User: The target is a GIY-YIG domain-containing protein from Eubacteriales: MDRARKKELLQQFKEMKPEMGVYMFKSINTNTVYLGCDKNIKATINGDRFKLNSKNHRCKKLQKDWNENKEENFEIKMVEVLPYDKDESKVDYSEDLKILLEICKDRFIEENVEEI

The starting binder is a nanobody, numbered sequentially along its chain: EVQLVESGGGLVQPGGSLRLSCAASGFTSSSYGLIHWVRRAPGKGEELVARIFEASGNTYYADSVKGRFTISADISKNTAYLQMNSLRVEDTAVYYCARHSLRGSYGYGGGLVLHWGQGTLVTVSS

Folding the sequences together gives this model.
């Protein structure tokens, strides 16, 4: 197998595993950081935006802030990526994500911190 | 290479004090702000003694050590401390520090890995 093909196959394997970890919605006007964790951060952020725009998000504090301050007031991003184990038999990262979420929440000293 | 090295253990009389240190190396300078002290007494399982979130300074202590032990961290030295005062015979144990790492770049798999030091023995006896 030549080097170019090997690199292509490795990239395809990476793309089959969505990025997991901790993400945030930060409201600039209220200085509030809403933090969550998930095994698919991109899909979760997109779903959250849809629910927030439809006034149907489970996090009532975030929904209120979103309604009052508009989407443009928010910084929405990944806070920390949790890499997958090289041992592909590990498939349950629930406890790892919970611990990582607590570590990330602790980093925001001067903000109001809420869990989604 | 990720390493945690405990020091400061020894033999002390009841009512005495010891200060344990946990020096970390090989961790990235960002992000892992949760440090634990855990002990294992003879014939017993592991007991979480104390933990600290480095960024906020928030701490937790087991009921058995509240008011006697103080955990602290010096981020600039990558070192955590456990000040143990008013020591009792039941505090006799091997004390370990523990810290998470985040990435496989440390030669350990992915996920969130909990690293342990080798431990330092504390003996409280007359």
């Amino acid at each position: 197998m030549d080097r170019a093909r090997k690199k292509e196959l490795l990239q395809q394997f990476k793309e089959m595993k969505p990025e997991m970890g901790v993400y945030m919605f930060k409201s600039i006007n209220t200085n509030t950081v809403y933090l969550g964790c998930d095994k698919n951060i991109k899909a979760t952020i997109n779903g959250d935006r849809f629910k927030l725009n439809s006034k149907n998000h489970r996090c009532k504090k975030l929904q209120k802030d979103w309604n009052e301050n508009k989407e443009e007031n928010f910084e929405i991003k990944m806070v920390e990526v949790l890499p997958y184990d090289k041992d592909e038999s590990k498939v349950d990262y629930s406890e790892d994500l919970k611990i990582l979420l607590e570590i990330c929440k602790d980093r925001f000293i001067e903000e109001n911190v809420e869990e989604i | 290479e990720v390493q945690l090295v405990e020091s400061g253990g020894g033999l002390v009389q009841p009512g005495g004090s010891l200060r344990l240190s946990c020096a970390a190396s090989g961790f990235t300078s960002s992000s892992y702000g949760l440090i634990h002290w855990v002990r294992r007494a003879p014939g017993k399982g592991e007991e979480l003694v104390a933990r600290i979130f480095e960024a906020s300074g928030n701490t937790y202590y087991a009921d058995s050590v509240k008011g006697r032990f103080t955990i602290s961290a010096d981020i600039s030295k990558n070192t955590a401390y456990l000040q143990m005062n008013s020591l009792r015979v039941e505090d006799t144990a091997v004390y370990y520090c523990a810290r998470h790492s985040l990435r496989g770049s440390y030669g350990y798999g992915g996920g969130l890995v909990l690293h342990w030091g080798q431990g330092t023995l504390v003996t409280v006896s007359s």

Reply: Every structure and binding effect discussed here is computed rather than measured.

User: Does the binder gain or lose affinity with Glu54→Arg/Arg103→Gly/Gly104→Ser?

Reply: It gains predicted affinity and becomes the best design so far. In CDR3, Gly103 gives up arginine's packing against target Pro83, while positions 54 and 104 still only graze the target. New contacts appear elsewhere: binder Ala55 meets target Glu110, binder Leu112 meets target Leu82, and the binder's Gly110 backbone hydrogen-bonds to target Asp85. Replacing a negative charge near target Asp106 may help, but no mutation can be credited alone.

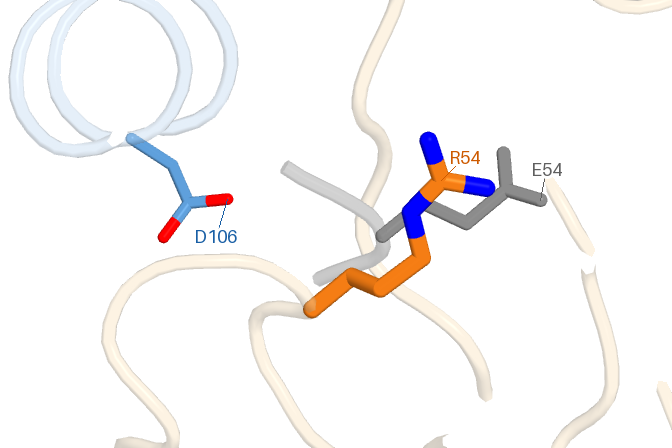
Glu54→Arg beside target Asp106, with the old side chain gray, the new one orange and target residues blue. In every panel, a dashed line is a polar contact in that particular model; a bond that most other predictions lack is treated as absent in the text.

User: Would swapping the best design so far for its Gly33→Ser/Gly109→Pro/Val113→Leu mutant improve binding?

Reply: No, it is predicted to be a lateral change, and is not kept. Ser33 in CDR1 rests against target Asp106, where glycine had no steady contact. Position 109 still only brushes target Asp85, and 113 stays off the interface. Binder Leu112 loses its contact with target Leu100, perhaps offsetting the new one.

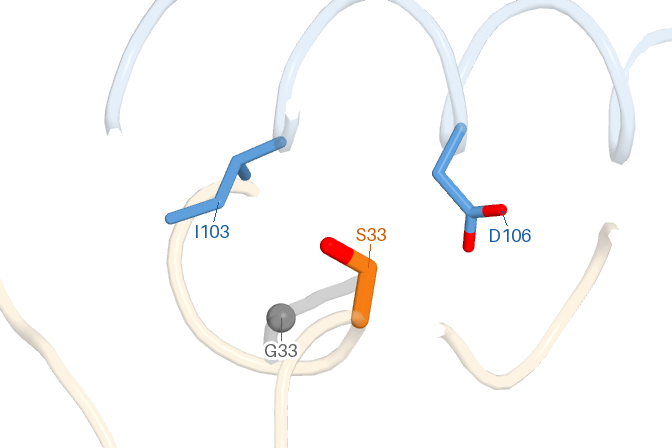
Gly33→Ser with target Ile103 and Asp106.

User: Which way does affinity move with Leu102→Ser/Gly103→Phe/Gly107→Ile?

Reply: Sharply downward in the prediction, with no reliable bound structure to show new contacts. Binder Leu102 normally lies against target Pro83 and Leu100, a nonpolar patch that serine probably covers poorly. Replacing two glycines with bulky residues may also restrict CDR3.

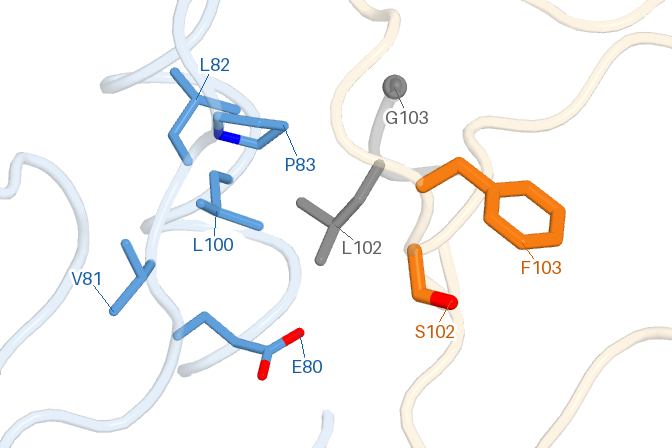
Leu102→Ser/Gly103→Phe overlaid on the earlier pose, near target Leu82, Pro83 and Leu100.

User: Is binding lower or higher after Gly103→Pro/Ser104→Gly/Gly107→Asp/Tyr108→Gly?

Reply: Predicted binding is much lower, and the mutant cannot be placed with confidence. The replaced residues touch the target lightly at most, so lost contacts do not explain this. Moving glycines and adding a proline could change the shapes that CDR3 can adopt.

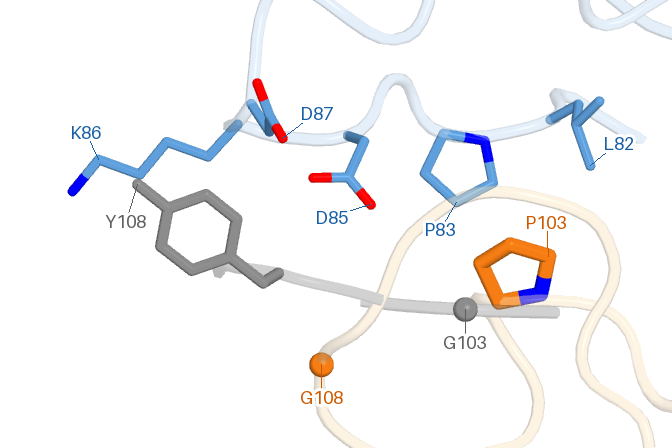
Gly103→Pro/Tyr108→Gly overlaid on the earlier pose, near target Pro83, Asp85 and Lys86.

User: Does Ser30→Tyr/Tyr32→Arg/Arg54→Lys/Gly110→Phe gain or lose affinity relative to the best design so far?

Reply: It loses a great deal of predicted affinity, and its placement is uncertain. Beforehand, binder Tyr32 lies against target Glu110 and hydrogen-bonds to it, while the binder's Gly110 backbone bonds to target Asp85. Losing the tyrosine or crowding that backbone with a phenyl ring could each contribute.

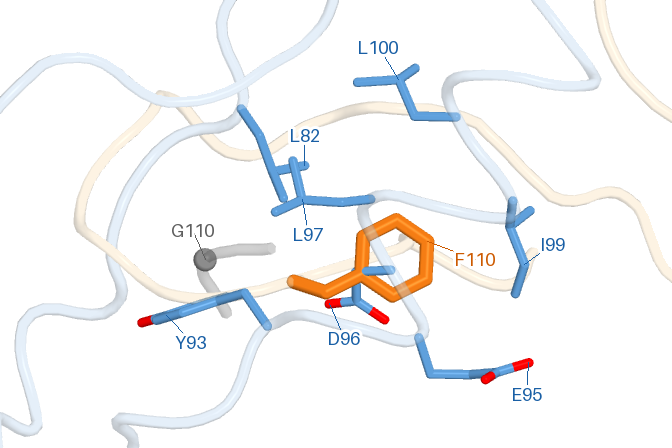
Gly110→Phe overlaid on the earlier pose, near target Leu82, Tyr93 and Asp96.

User: Would switching to Ser56→Lys/Gly110→Glu/Leu112→Asp improve the binder?

Reply: No, it is a large predicted setback, with no dependable complex. Binder Leu112 sits among target Leu82, Ile99 and Leu100, with its backbone bonded to Asp96. Aspartate would bring a charge into that greasy patch, beside another acid. The mutant also removes the binder's Ser56 hydroxyl, which bonds to target Asp106, and adds bulk at Gly110.

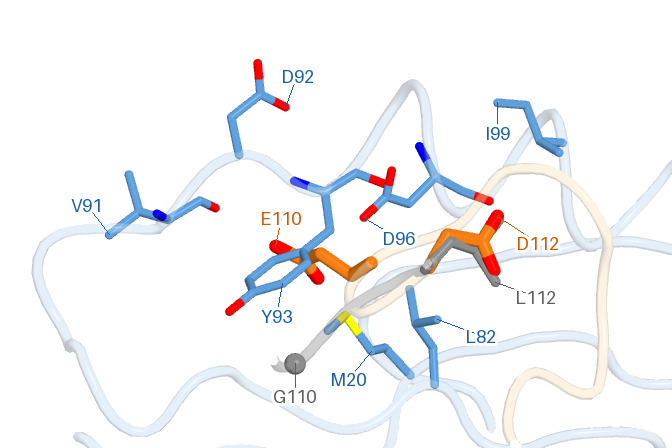
Gly110→Glu/Leu112→Asp overlaid on the earlier pose, near target Leu82, Asp96 and Ile99.

User: Where does affinity go with Tyr32→Ser/Phe53→Leu/Ala55→Gly/Leu102→Phe?

Reply: Far downward, as modelled, leaving the new contacts unknown. All four original residues engage the target: Tyr32 at its Glu110, Phe53 along its Glu102, Ile103 and Asp106, Ala55 at its Asp106 and Glu110, and Leu102 at its Pro83 and Leu100. Shrinking the first three plausibly loosens the hold on the target helix.

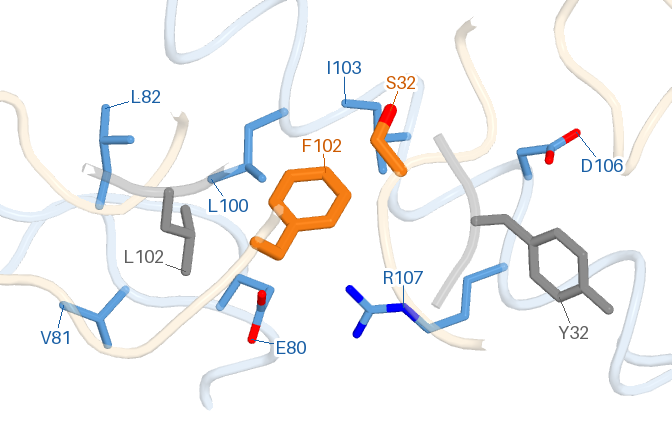
Tyr32→Ser/Leu102→Phe overlaid on the earlier pose, near target Leu100, Ile103 and Asp106.

User: Is binding lower or higher with Ser30→Phe/Gly33→Ala/Phe53→Trp/Ser56→Val?

Reply: Much lower by prediction, and no convincing pose emerges. Valine cannot reproduce the side-chain hydrogen bond from binder Ser56 to target Asp106, and tryptophan may be too large where Phe53 lies along the target helix. Binder positions 30 and 33 have little contact to lose, though added bulk could matter.

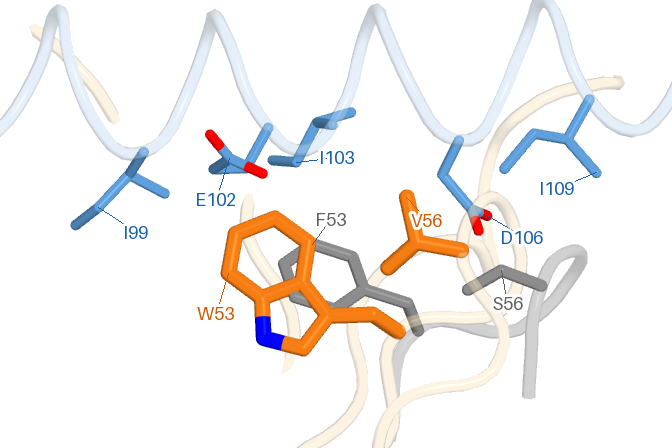
Phe53→Trp/Ser56→Val overlaid on the earlier pose, near target Glu102, Ile103 and Asp106.

User: Does the Ser29→Ala/Tyr32→Trp/Arg54→His/Tyr108→Gly mutant gain or lose affinity?

Reply: It is predicted to lose heavily, and its bound arrangement is unresolved. Of the replaced residues, only Tyr32 has a firm contact, with target Glu110. Tryptophan stays aromatic but lacks the hydroxyl, which may cost that hydrogen bond. The other mutations could act through loop shape.

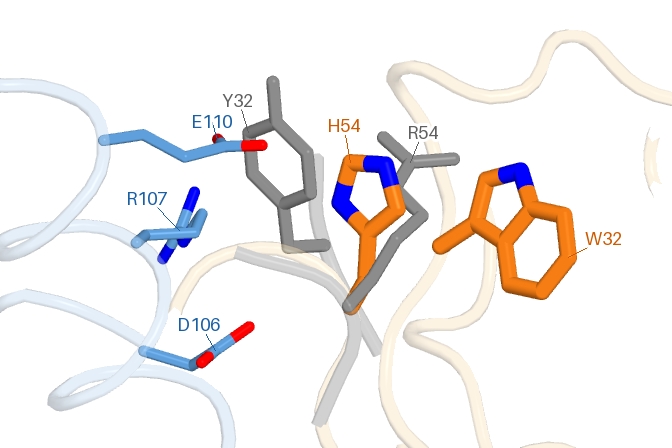
Tyr32→Trp/Arg54→His with target Asp106, Arg107 and Glu110.

User: Would Tyr32→Phe/Leu102→Ser/Ser105→Gly/Tyr108→Asn improve on the best design so far?

Reply: No, the prediction is a major setback. Phe32, lacking the hydroxyl, no longer holds target Glu110. Ser102 leaves target Pro83 and Leu100 and merely skims Glu80, while Gly105 and Asn108 make no steady contact. Binder His100 picks up target Ile103, but the backbone bonds from binder Gly110 and Leu112 to target Asp85 and Asp96 disappear, suggesting a disturbance that spreads along CDR3.

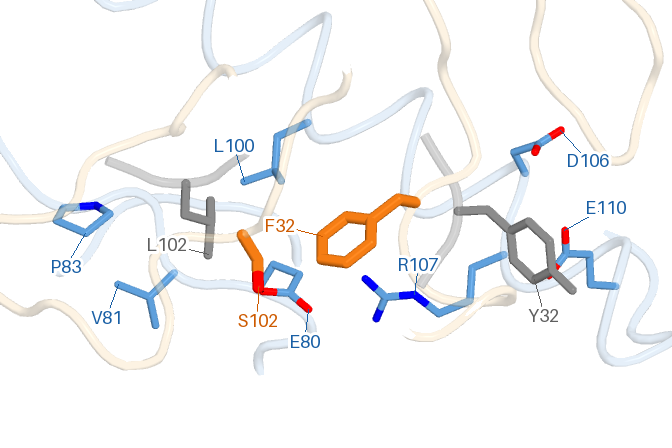
Tyr32→Phe/Leu102→Ser with target Glu80, Pro83, Leu100 and Glu110.

User: In which direction does Leu34→Phe/Phe53→Trp/Gly111→Trp/Leu112→Tyr move affinity?

Reply: Steeply downward, as computed, without a trustworthy pose. Binder Leu34 and Phe53 normally share target Ile103, Leu112 covers the patch around target Ile99, and Gly111 bonds backbone to backbone with target Pro83. Larger aromatic residues at all four positions probably overfill the interface.

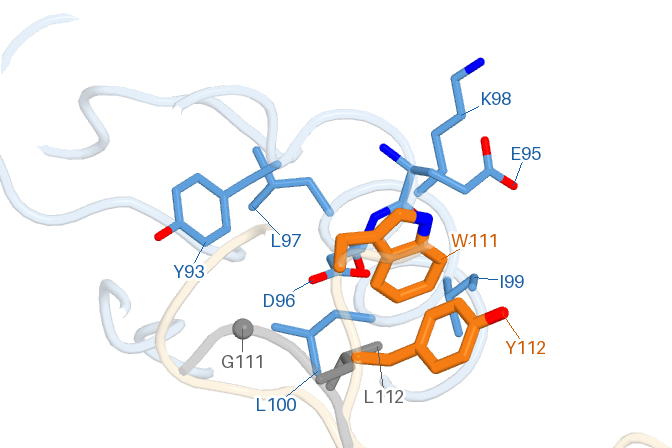
Gly111→Trp/Leu112→Tyr overlaid on the earlier pose, near target Asp96, Ile99 and Leu100.

User: Is binding lower or higher after Arg54→Gly/Ser104→Gly/Gly111→Asp?

Reply: It is expected to be far lower, with no clear binding mode. Arg54 and Ser104 have only glancing contacts, so the bond from binder Gly111 to target Pro83 is the clearest thing at risk. A side chain there may obstruct the close backbone approach, although two new glycines could also loosen the loops.

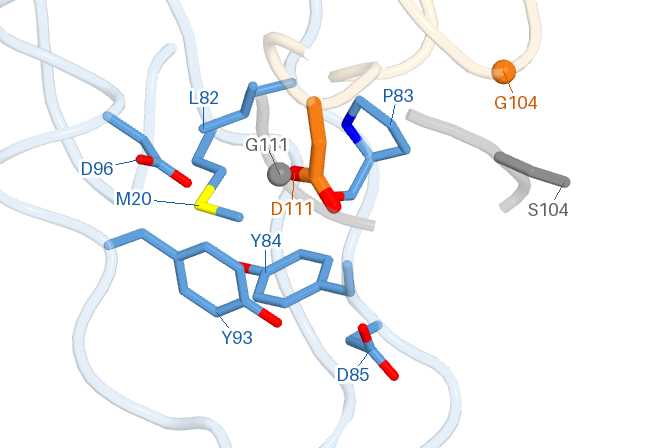
Ser104→Gly/Gly111→Asp overlaid on the earlier pose, near target Pro83, Asp85 and Asp96.

User: Is affinity gained or lost with Tyr32→Ser/Phe53→Leu/Leu102→Phe?

Reply: Predicted affinity is lost. Ser32 trades target Glu110 for Ile103, Leu53 lets go of that isoleucine, and Phe102 leaves target Pro83 to lie against Glu80, Leu100 and Ile103. Binder Gly110 also loses its bond to target Asp85. The earlier mutant with these mutations plus Ala55→Gly fares worse still, suggesting that alanine's methyl group or firmer backbone helps, at least in this background.

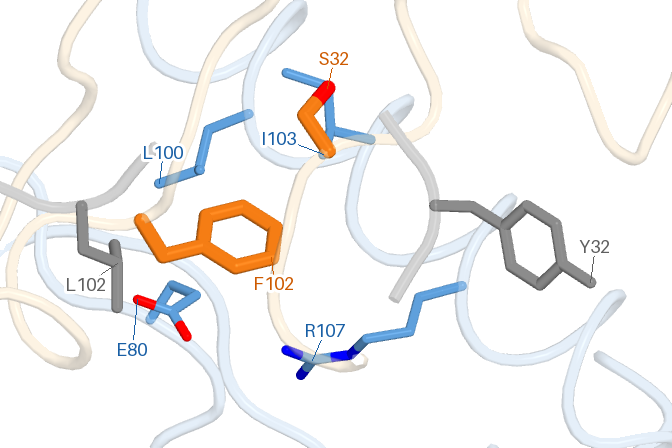
Tyr32→Ser/Leu102→Phe near target Glu80, Leu100 and Ile103, with the old binder overlaid on the new pose.

User: Would adopting Tyr32→Asn/Leu34→Tyr/Ser56→Asn/Tyr106→Trp improve binding?

Reply: No, it is a severe computed setback, and the new contacts are uncertain. Asparagine can hydrogen-bond, but its reach differs from that of Tyr32 and Ser56, which engage target Glu110 and Asp106. Tyrosine may also crowd the place where Leu34 meets target Ile103. Binder Tyr106 has only a faint contact with target Lys86 to lose.

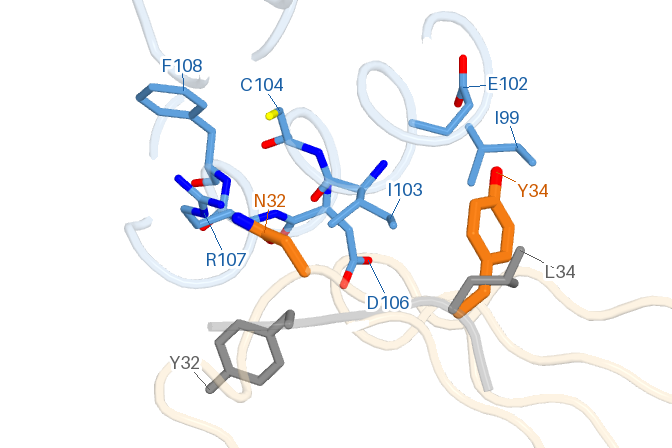
Tyr32→Asn/Leu34→Tyr overlaid on the earlier pose, near target Ile103, Asp106 and Arg107.

User: Which way does affinity shift with Ser56→Thr/Leu102→Arg/Tyr106→His?

Reply: Strongly downward in the prediction, with no settled pose. Arg102 would put a charge where leucine covers target Pro83 and Leu100. Thr56 keeps a hydroxyl, but its extra methyl might hinder bonding to target Asp106. Neither effect can be separated from the more peripheral change at binder position 106.

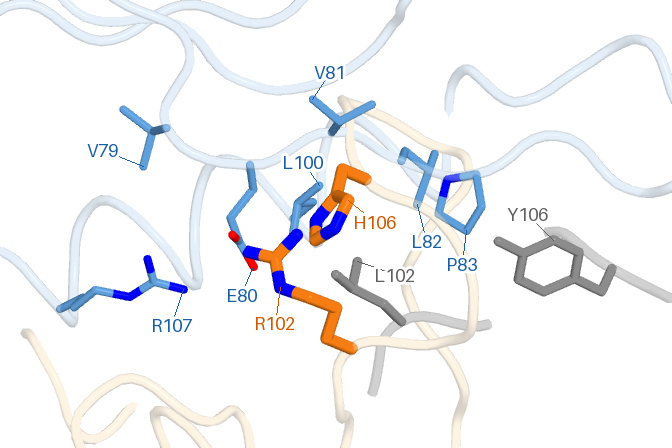
Leu102→Arg/Tyr106→His overlaid on the earlier pose, near target Glu80, Pro83 and Leu100.

User: Is binding lower or higher after Ser31→Gly/Gly33→Ser/Tyr106→Glu/Gly109→Pro?

Reply: Predicted binding is much higher, making this the best design so far. Ser33 hydrogen-bonds to target Asp106, where glycine had no lasting contact. Position 31 stays off the target, and binder positions 106 and 109 still only brush target Lys86 and Asp85. Elsewhere, binder Gly107 gains a backbone-to-backbone bond with target Lys86, and binder Leu102 reaches target Leu82.

Gly33→Ser/Gly109→Pro brings no predicted gain alongside Val113→Leu, so the difference lies with Gly31, Glu106 or keeping Val113. Glutamate might draw the loop toward the positive target Lys86, but that is an inference.

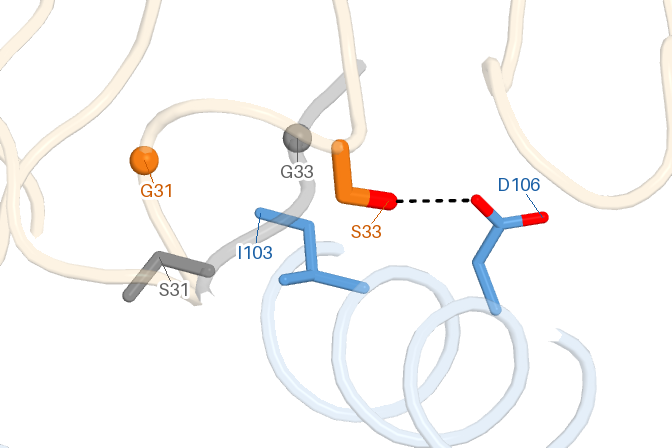
Ser31→Gly/Gly33→Ser with target Ile103 and Asp106.

User: Does Pro109→His/Gly110→His/Gly111→Ile gain or lose affinity relative to that design?

Reply: It loses substantially in the prediction and cannot be positioned reliably. Binder Gly110 and Gly111 bond through their backbones to target Asp85 and Pro83. Bulky side chains probably prevent that close fit, and removing the proline may further alter the turn.

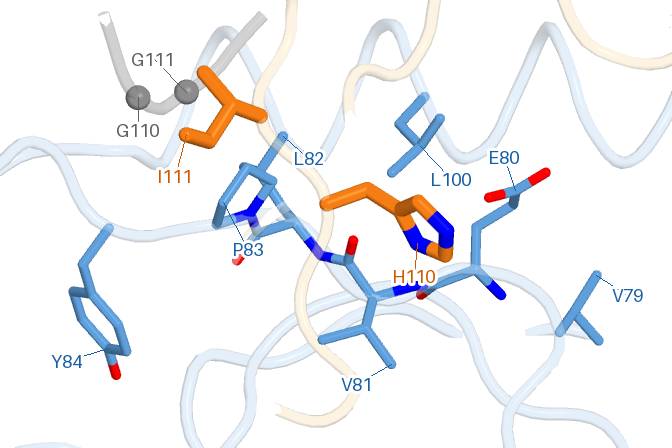
Gly110→His/Gly111→Ile overlaid on the earlier pose, near target Leu82, Pro83 and Tyr84.

User: Would swapping in Ser56→Val/Ser105→Asp/Tyr108→Asp/Gly111→Thr be an improvement?

Reply: No, it is a large modelled setback, with no credible pose. It removes the Ser56 hydroxyl that bonds to target Asp106 and the Tyr108 ring that now rests on target Lys86. Branched threonine may also disrupt Gly111's bond to target Pro83, which Ser105 only grazes. Any attraction between the new acids and target Lys86 apparently fails to compensate.

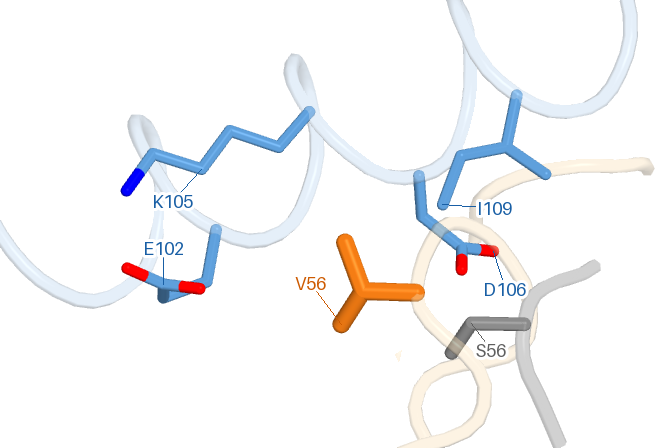
Ser56→Val overlaid on the earlier pose, near target Lys105, Asp106 and Ile109.

User: Which design comes out best overall?

Reply: The one carrying Glu54→Arg/Arg103→Gly/Gly104→Ser together with Ser31→Gly/Gly33→Ser/Tyr106→Glu/Gly109→Pro. It is predicted to bind far better than the starting nanobody, with a confidently modelled interface.

Its sequence is: EVQLVESGGGLVQPGGSLRLSCAASGFTSSGYSLIHWVRRAPGKGEELVARIFRASGNTYYADSVKGRFTISADISKNTAYLQMNSLRVEDTAVYYCARHSLGSSEGYPGGLVLHWGQGTLVTVSS

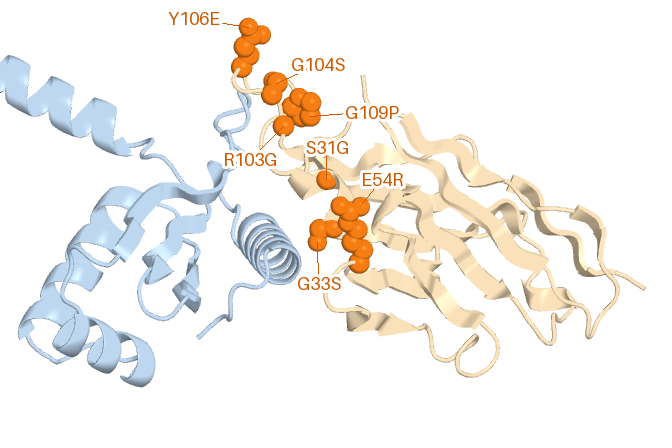
The whole final complex, with the target pale blue, the binder pale orange and side chains that differ from the start as orange spheres.

User: What does this target want from a binder?

Reply: The predictions favor small hydrogen-bonding groups around target Asp106, supplied by binder Ser33 and Ser56 and the backbone of residues 54 to 56. Binder Ala55 fits against the same helix, and Arg54 forms a salt bridge with target Glu110. Binder Ser30 bonds to target Glu80 and Arg107. Every mutant replacing binder Tyr32 fares worse, although its bond to Glu110 is not among the final contacts.

For the nonpolar surface, they favor hydrophobic side chains of matching size: binder Leu34 and Phe53 on target Ile103, and binder Leu102 and Leu112 across target Leu82, Pro83, Ile99 and Leu100, with binder His100 also against Ile99. Along the target loop, they favor glycines at binder positions 107, 110 and 111, whose backbones bond to target Lys86, Asp85 and Pro83, plus the binder's Tyr108 ring against Lys86.

They disfavor polar or charged replacements for the CDR3 leucines, larger aromatics at the hydrophobic contacts, side chains on those glycines, and replacing Ser56. Because the mutations come in groups, these are recurring patterns rather than proven effects of single residues.